# Mutating a minibinder against a PqqD family protein

The target is a PqqD family protein from Bacteroidota: MDFKIIFLPVGYDIKDVNNDNTDINVVLPNNKVYFGTLFTQKNIQVLMEKDEQIFFWSTDMVIVKDLSKSTIHKAIQELFDTNYLTHAFSEIGNISEVFAMYKSFEAVPYIDLSIV

The starting binder is this 76-residue design: MFSLFSSSSGSMSRDELLAEYRRQKVYLERMMSKFAAYVARYADEGEPIDDDVLEFSLQMIANAKERLRRMEEALQ

All structures and binding outcomes here are computed, and none is measured.

## Phe56Tyr

Is Phe56Tyr in the binder predicted to harm or help the complex?

Result: Neither; it is roughly neutral against the starting design, which remains the parent. Phe56, on binder helix 2, rests against target Phe99, Met101 and Tyr102. Tyrosine keeps only Met101, suggesting that this site tolerates some loss of packing.

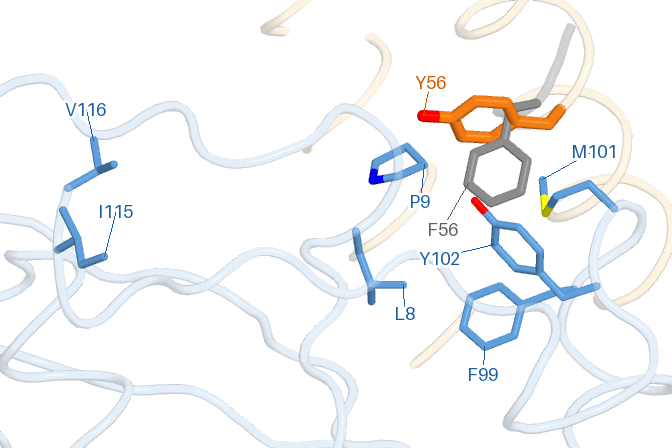
Phe56Tyr near target Phe99, Met101 and Tyr102, with the old side chain gray, the new one orange and target residues blue. In every panel, a dashed line is a polar contact in that particular model; only those that persist from model to model count as bonds in the text.

## Arg30Tyr

Is the Arg30Tyr mutant likely to gain or lose affinity?

Result: It is likely to lose affinity. From binder helix 1, Arg30 lies against target Asp23 and Phe35, forms a salt bridge with Asp23 and hydrogen-bonds to Thr37 and Ser58. The mutant cannot be placed reliably on the target. A rigid, neutral ring probably suits this polar site less than a flexible cation.

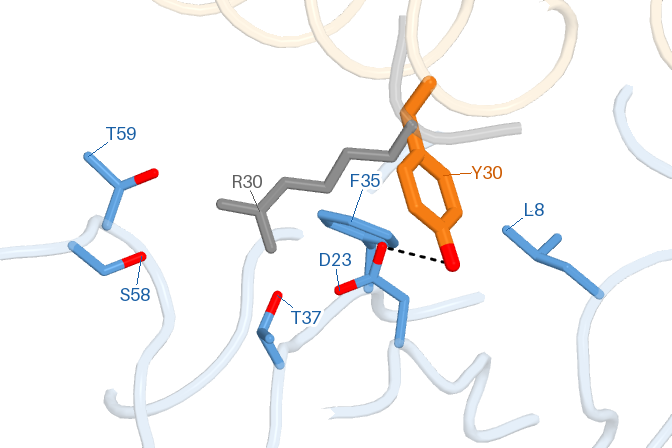
Arg30Tyr with target Asp23, Phe35, Thr37 and Ser58.

## Arg30Lys

Is Arg30Lys likely to strengthen binding?

Result: No, it is probably neutral, and the parent stays. Lysine loses the salt bridge to target Asp23 but retains the Phe35 packing and the hydrogen bonds to Thr37 and Ser58. A long, positive hydrogen-bond donor seems sufficient here.

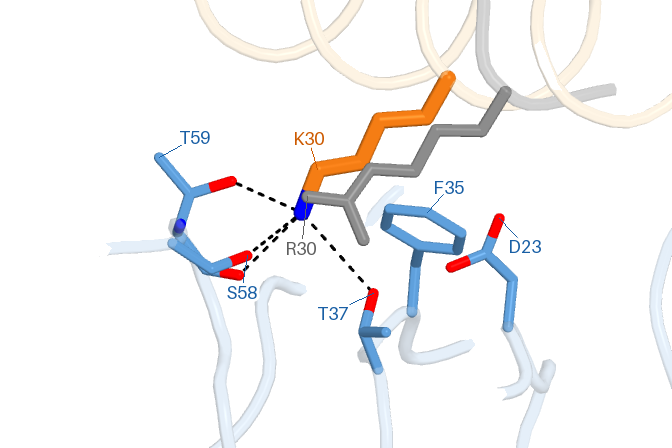
Arg30Lys with target Asp23, Phe35, Thr37 and Ser58.

## Asp52Arg

What happens to predicted binding with Asp52Arg?

Result: It stays put, as does the parent. Neither side chain at this helix 2 position makes lasting contact with the target, which may be why reversing the charge matters so little.

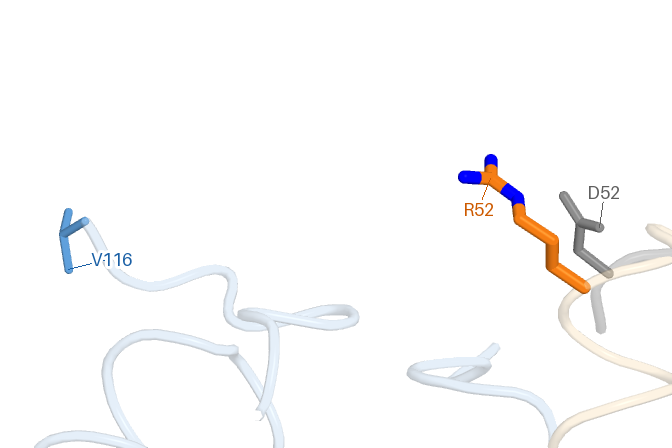
Asp52Arg with target Val116.

## Met31Tyr

Is Met31Tyr expected to be harmful or helpful?

Result: Harmful. Met31, on helix 1, only grazes target Pro9, yet tyrosine leaves the binding arrangement uncertain. The ring may be too bulky or stiff for the space beside that target loop.

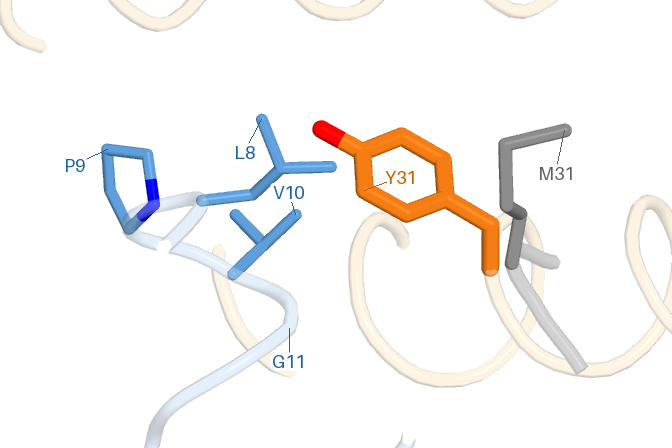
Met31Tyr with target Leu8, Pro9, Val10 and Gly11.

## Met31Leu

Should Met31Leu gain or lose predicted affinity?

Result: Likely neither, so the parent is kept. Leucine brushes target Leu8 instead of Pro9. Binder Lys34 gains contact with target Asp23, while binder Tyr27 loses its hydrogen bond to target Asn25 and binder Phe56 loses some packing. An aliphatic side chain of about methionine's size appears acceptable.

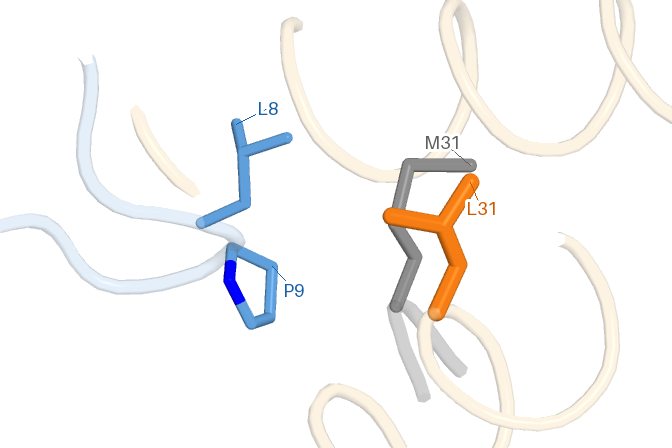
Met31Leu with target Leu8 and Pro9.

## Lys34Glu + Phe56Val

Is Lys34Glu + Phe56Val likely to strengthen binding?

Result: No, it probably weakens it. In the parent, Lys34 on helix 1 leans on target Pro9, and Phe56 meets target Phe99, Met101 and Tyr102. The mutant has no dependable modelled position. Glutamate brings negative charge near target Asp23 and valine shortens a hydrophobic side chain, so either could be responsible.

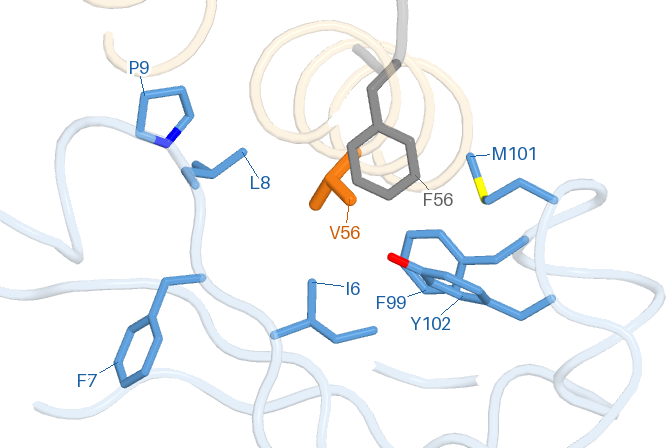
Phe56Val with target Ile6, Pro9, Phe99, Met101 and Tyr102.

## Arg30Ala + Met31Glu

Suppose we introduce Arg30Ala + Met31Glu. What happens to predicted binding?

Result: It decreases, and the mutant's placement is uncertain. Alanine cannot supply Arg30's polar bonds to target Asp23, Thr37 and Ser58, while glutamate puts a charge beside nonpolar target Pro9. Both are plausible costs, and this mutant cannot separate them.

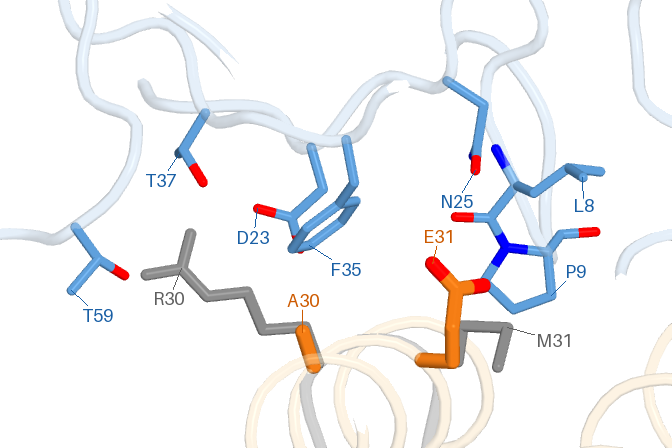
Arg30Ala + Met31Glu laid onto the parent's pose, with target Leu8, Pro9, Asp23, Phe35 and Thr37.

## Glu20Arg

Is Glu20Arg harmful or helpful to the modelled complex?

Result: Helpful, and this mutant becomes the parent. On helix 1, Glu20 skims target Glu91 and Ile92, and arginine only skims Glu91. Elsewhere, binder Gln59 and Arg67 gain packing on target Met101 and Val98, respectively, while binder Phe56 and Met60 lose some. These contacts do not clearly explain the gain, but replacing a negative charge with a positive one near target Glu91 may relieve repulsion.

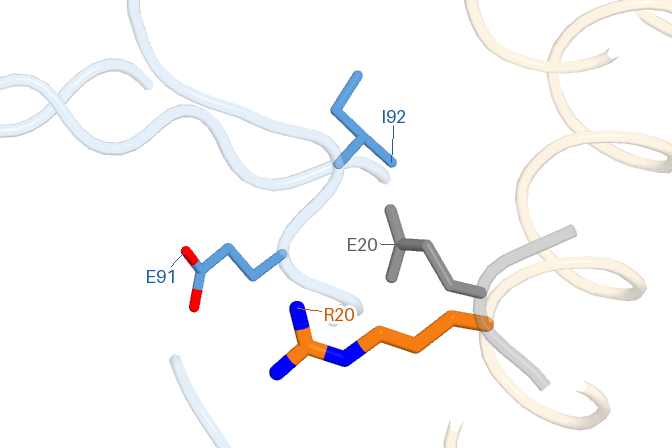
Glu20Arg with target Glu91 and Ile92.

## Lys34Trp

Is Lys34Trp likely to gain or lose affinity?

Result: It is likely to lose affinity. In the new parent, Lys34 touches target Pro9 and hydrogen-bonds to the backbone and side chain of Asn21. With tryptophan, no reliable complex emerges. Its broad, uncharged ring probably cannot reproduce those bonds.

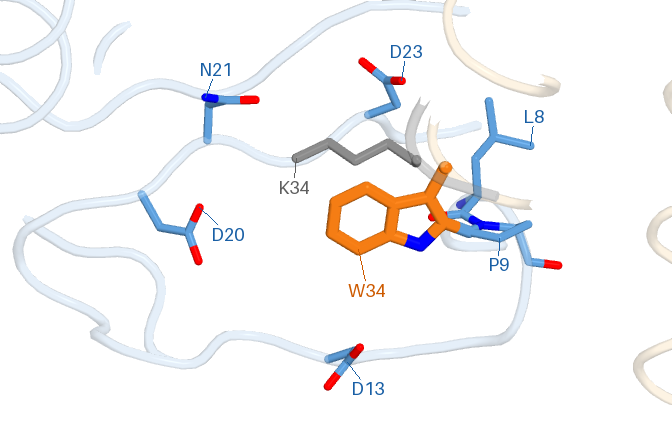
Lys34Trp with target Pro9, Asp20, Asn21 and Asp23.

## Ser57Tyr

Is Ser57Tyr likely to strengthen binding?

Result: No, it probably weakens it. Ser57, on helix 2, sits against target Pro9 and hydrogen-bonds to its backbone. The mutant's position is unresolved. Tyrosine also has a hydroxyl, but carries it much farther out, on a ring that may crowd the target loop.

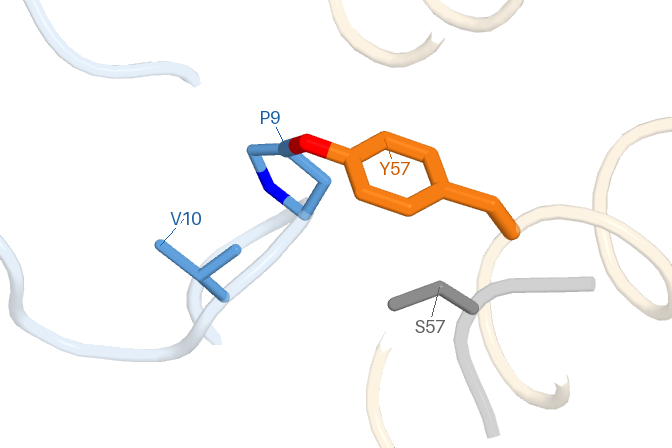
Ser57Tyr with target Pro9 and Val10.

## Lys34Leu

What does Lys34Leu do to predicted binding?

Result: Binding decreases sharply, and the model cannot place the binder with confidence. Leucine might pack against target Pro9, but it has no charge and its side chain cannot hydrogen-bond to target Asn21. Hydrophobic contact alone seems inadequate here.

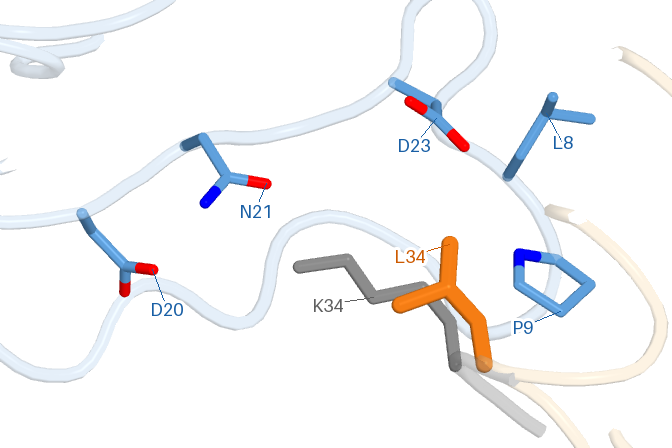
Lys34Leu with target Pro9, Asp20, Asn21 and Asp23.

## Asn63Leu

Is Asn63Leu predicted to harm or help the complex?

Result: It is very harmful. Asn63, on helix 2, hydrogen-bonds to the backbone of target Val98, and the mutant has no trustworthy bound arrangement. Leucine is similar in size but nonpolar, so it may leave that backbone group covered without a partner.

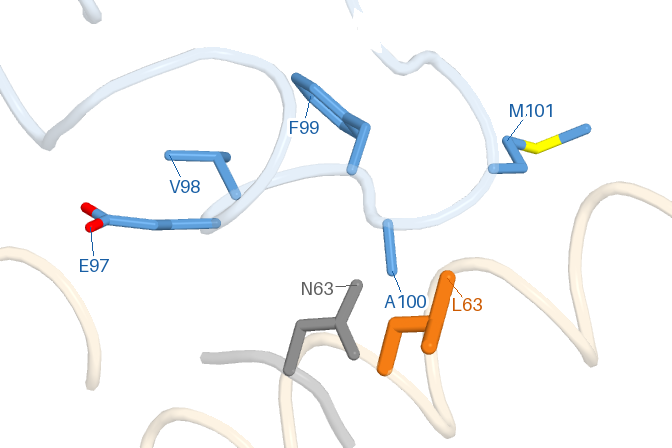
Asn63Leu with target Glu97, Val98, Phe99 and Met101.

## Lys34Glu

Is Lys34Glu on its own likely to gain or lose affinity?

Result: It is likely to lose a great deal, and its placement is again uncertain. Glutamate cannot donate lysine's hydrogen bonds to target Asn21 and probably repels target Asp23. It could therefore account for the earlier loss with Lys34Glu + Phe56Val, although the parent differs and valine's own effect remains unknown.

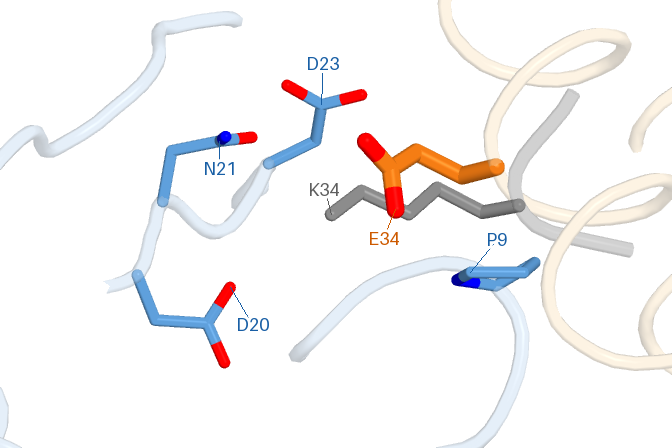
Lys34Glu with target Pro9, Asp20, Asn21 and Asp23.

## Phe56Met

Is Phe56Met likely to strengthen binding?

Result: No, it is probably neutral, and the parent stays. Here Phe56 contacts target Ile6, Phe99 and Met101, whereas methionine keeps only Phe99. Binder Met60 trades target Val98 for Leu8, and binder Gln59 trades target Met101 for Ala100. This hydrophobic patch seems to accept several packing arrangements, with no need for a ring.

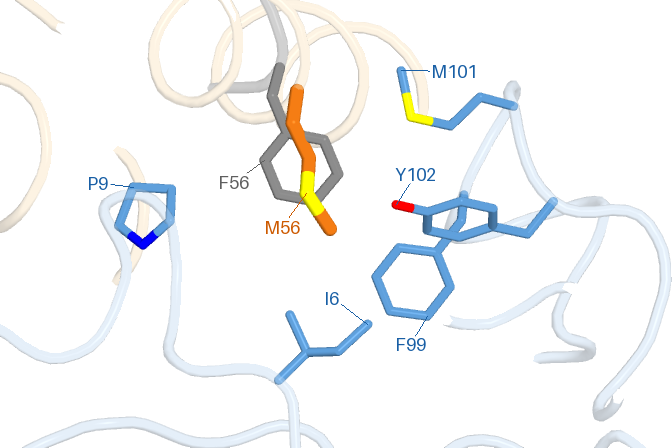
Phe56Met with target Ile6, Phe99, Met101 and Tyr102.

## Lys34Arg

If we introduce Lys34Arg, what happens to predicted binding?

Result: It increases, and the mutation joins Glu20Arg in the parent. Arginine gives up lysine's contact with target Pro9 but keeps the hydrogen bonds to Asn21. It also lies along target Asn21, Thr22 and Asp23 and forms a salt bridge with Asp23. Its longer reach and broad guanidinium group probably let it serve the amide and the acid together.

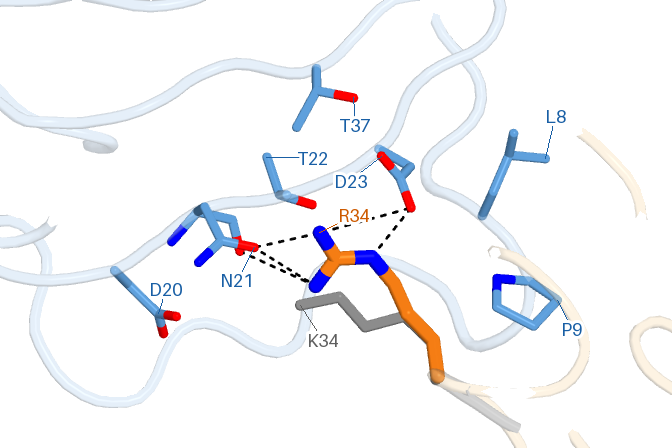
Lys34Arg with target Pro9, Asn21, Thr22 and Asp23.

## Phe2Tyr

Is Phe2Tyr expected to harm or help the complex?

Result: Neither, and it is not carried forward. Position 2 lies in the binder's N-terminal loop, where neither ring has a persistent target contact. The added hydroxyl apparently finds no partner there.

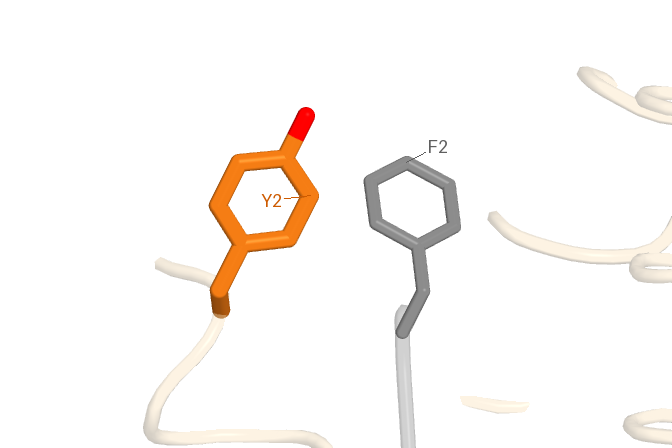
Phe2Tyr, with the old binder laid onto the new pose and no target residue close enough to draw.

## Tyr27Ile + Arg34Thr

Is Tyr27Ile + Arg34Thr likely to gain or lose affinity?

Result: It is likely to lose heavily. Tyr27, on helix 1, nestles among target Leu8, Asn25, Phe35 and Ile92 and hydrogen-bonds to Asn25. Isoleucine retains only Phe35 and Ile92. Threonine touches target Pro9 but loses Arg34's bonds to Asn21 and Asp23. Both mutations shorten a side chain and remove polar contacts, so the loss cannot be assigned to either alone.

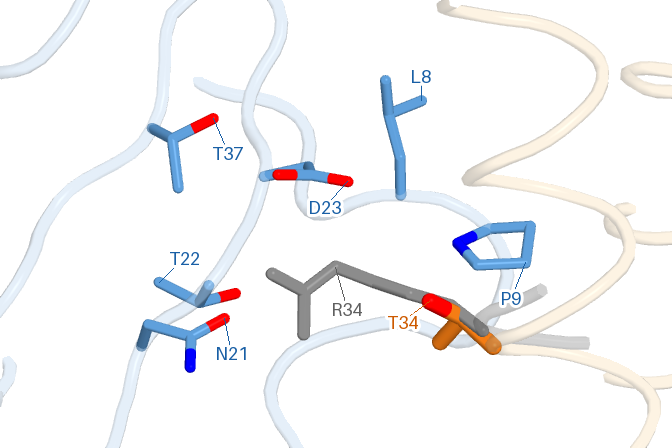
Arg34Thr with target Pro9, Asn21, Thr22 and Asp23.

## Phe2Leu + Gln24Asn

Is Phe2Leu + Gln24Asn likely to strengthen binding?

Result: Yes, likely, and both mutations are kept. Leu2, like Phe2, has no lasting target contact. On helix 1, Asn24 preserves Gln24's hydrogen bond to the backbone of target Ile92 and adds packing on that residue. Binder Arg20 gains salt bridges with target Glu91 and Glu97, and binder Tyr38 meets target Asp13. Meanwhile, binder Phe56 leaves target Phe99 and Met101, and binder Asn63 loses a bond to the Phe99 backbone. The shorter amide may seat the helix more closely, but neither mutation is tested alone.

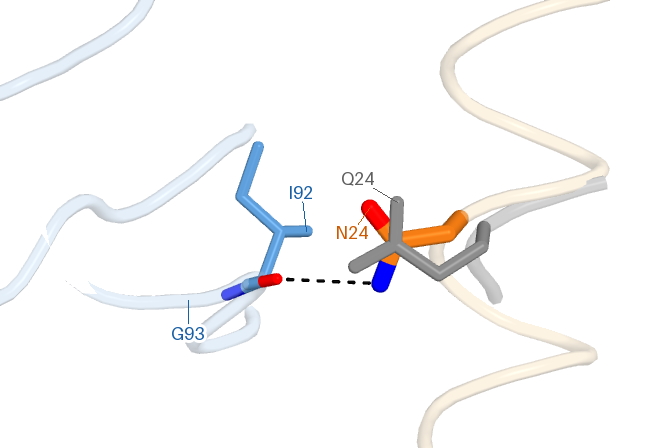
Gln24Asn with target Ile92 and Gly93.

## The final design

The best design carries Phe2Leu + Glu20Arg + Gln24Asn + Lys34Arg. It is predicted to bind far better than the starting design, with a confidently modelled interface.

Its sequence is: MLSLFSSSSGSMSRDELLARYRRNKVYLERMMSRFAAYVARYADEGEPIDDDVLEFSLQMIANAKERLRRMEEALQ

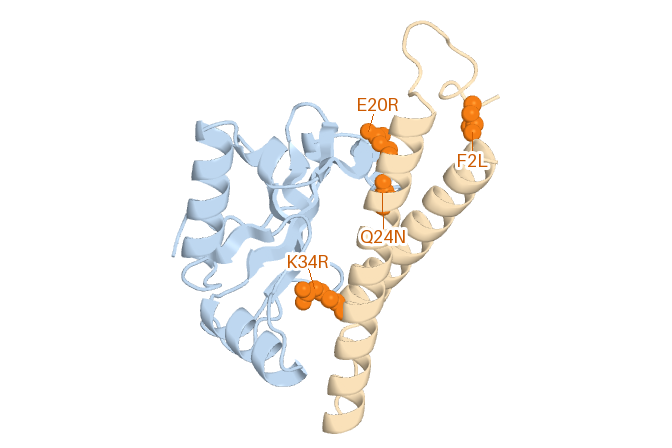
The whole final complex, with the target pale blue, the binder pale orange and side chains that differ from the start as orange spheres.

## What this target wants from a binder

The predictions favor positive side chains on helix 1 facing the target's acidic residues. Position 34 does best with arginine, which reaches target Asn21 and Asp23. Position 30 accepts arginine or lysine near target Asp23 and Phe35, and position 20 prefers arginine to glutamate near target Glu91 and Glu97.

They also favor keeping compact polar side chains that bond to the target backbone: binder Ser57 at target Pro9, Asn63 at target Glu97 and Val98, and an amide at position 24 beside target Ile92.

Binder Tyr27 combines packing with a hydrogen bond to target Asn25 and looks worth keeping, though it is never mutated alone. Position 31 takes methionine or leucine, and position 56 takes phenylalanine, tyrosine or methionine. Positions 2 and 52 show no direct role at the interface.

The predictions disfavor tyrosine at binder positions 30, 31 and 57, and tryptophan at 34. The steepest predicted losses from single mutations come with glutamate or leucine at 34 and leucine at 63, where the new side chain cannot donate the original hydrogen bonds.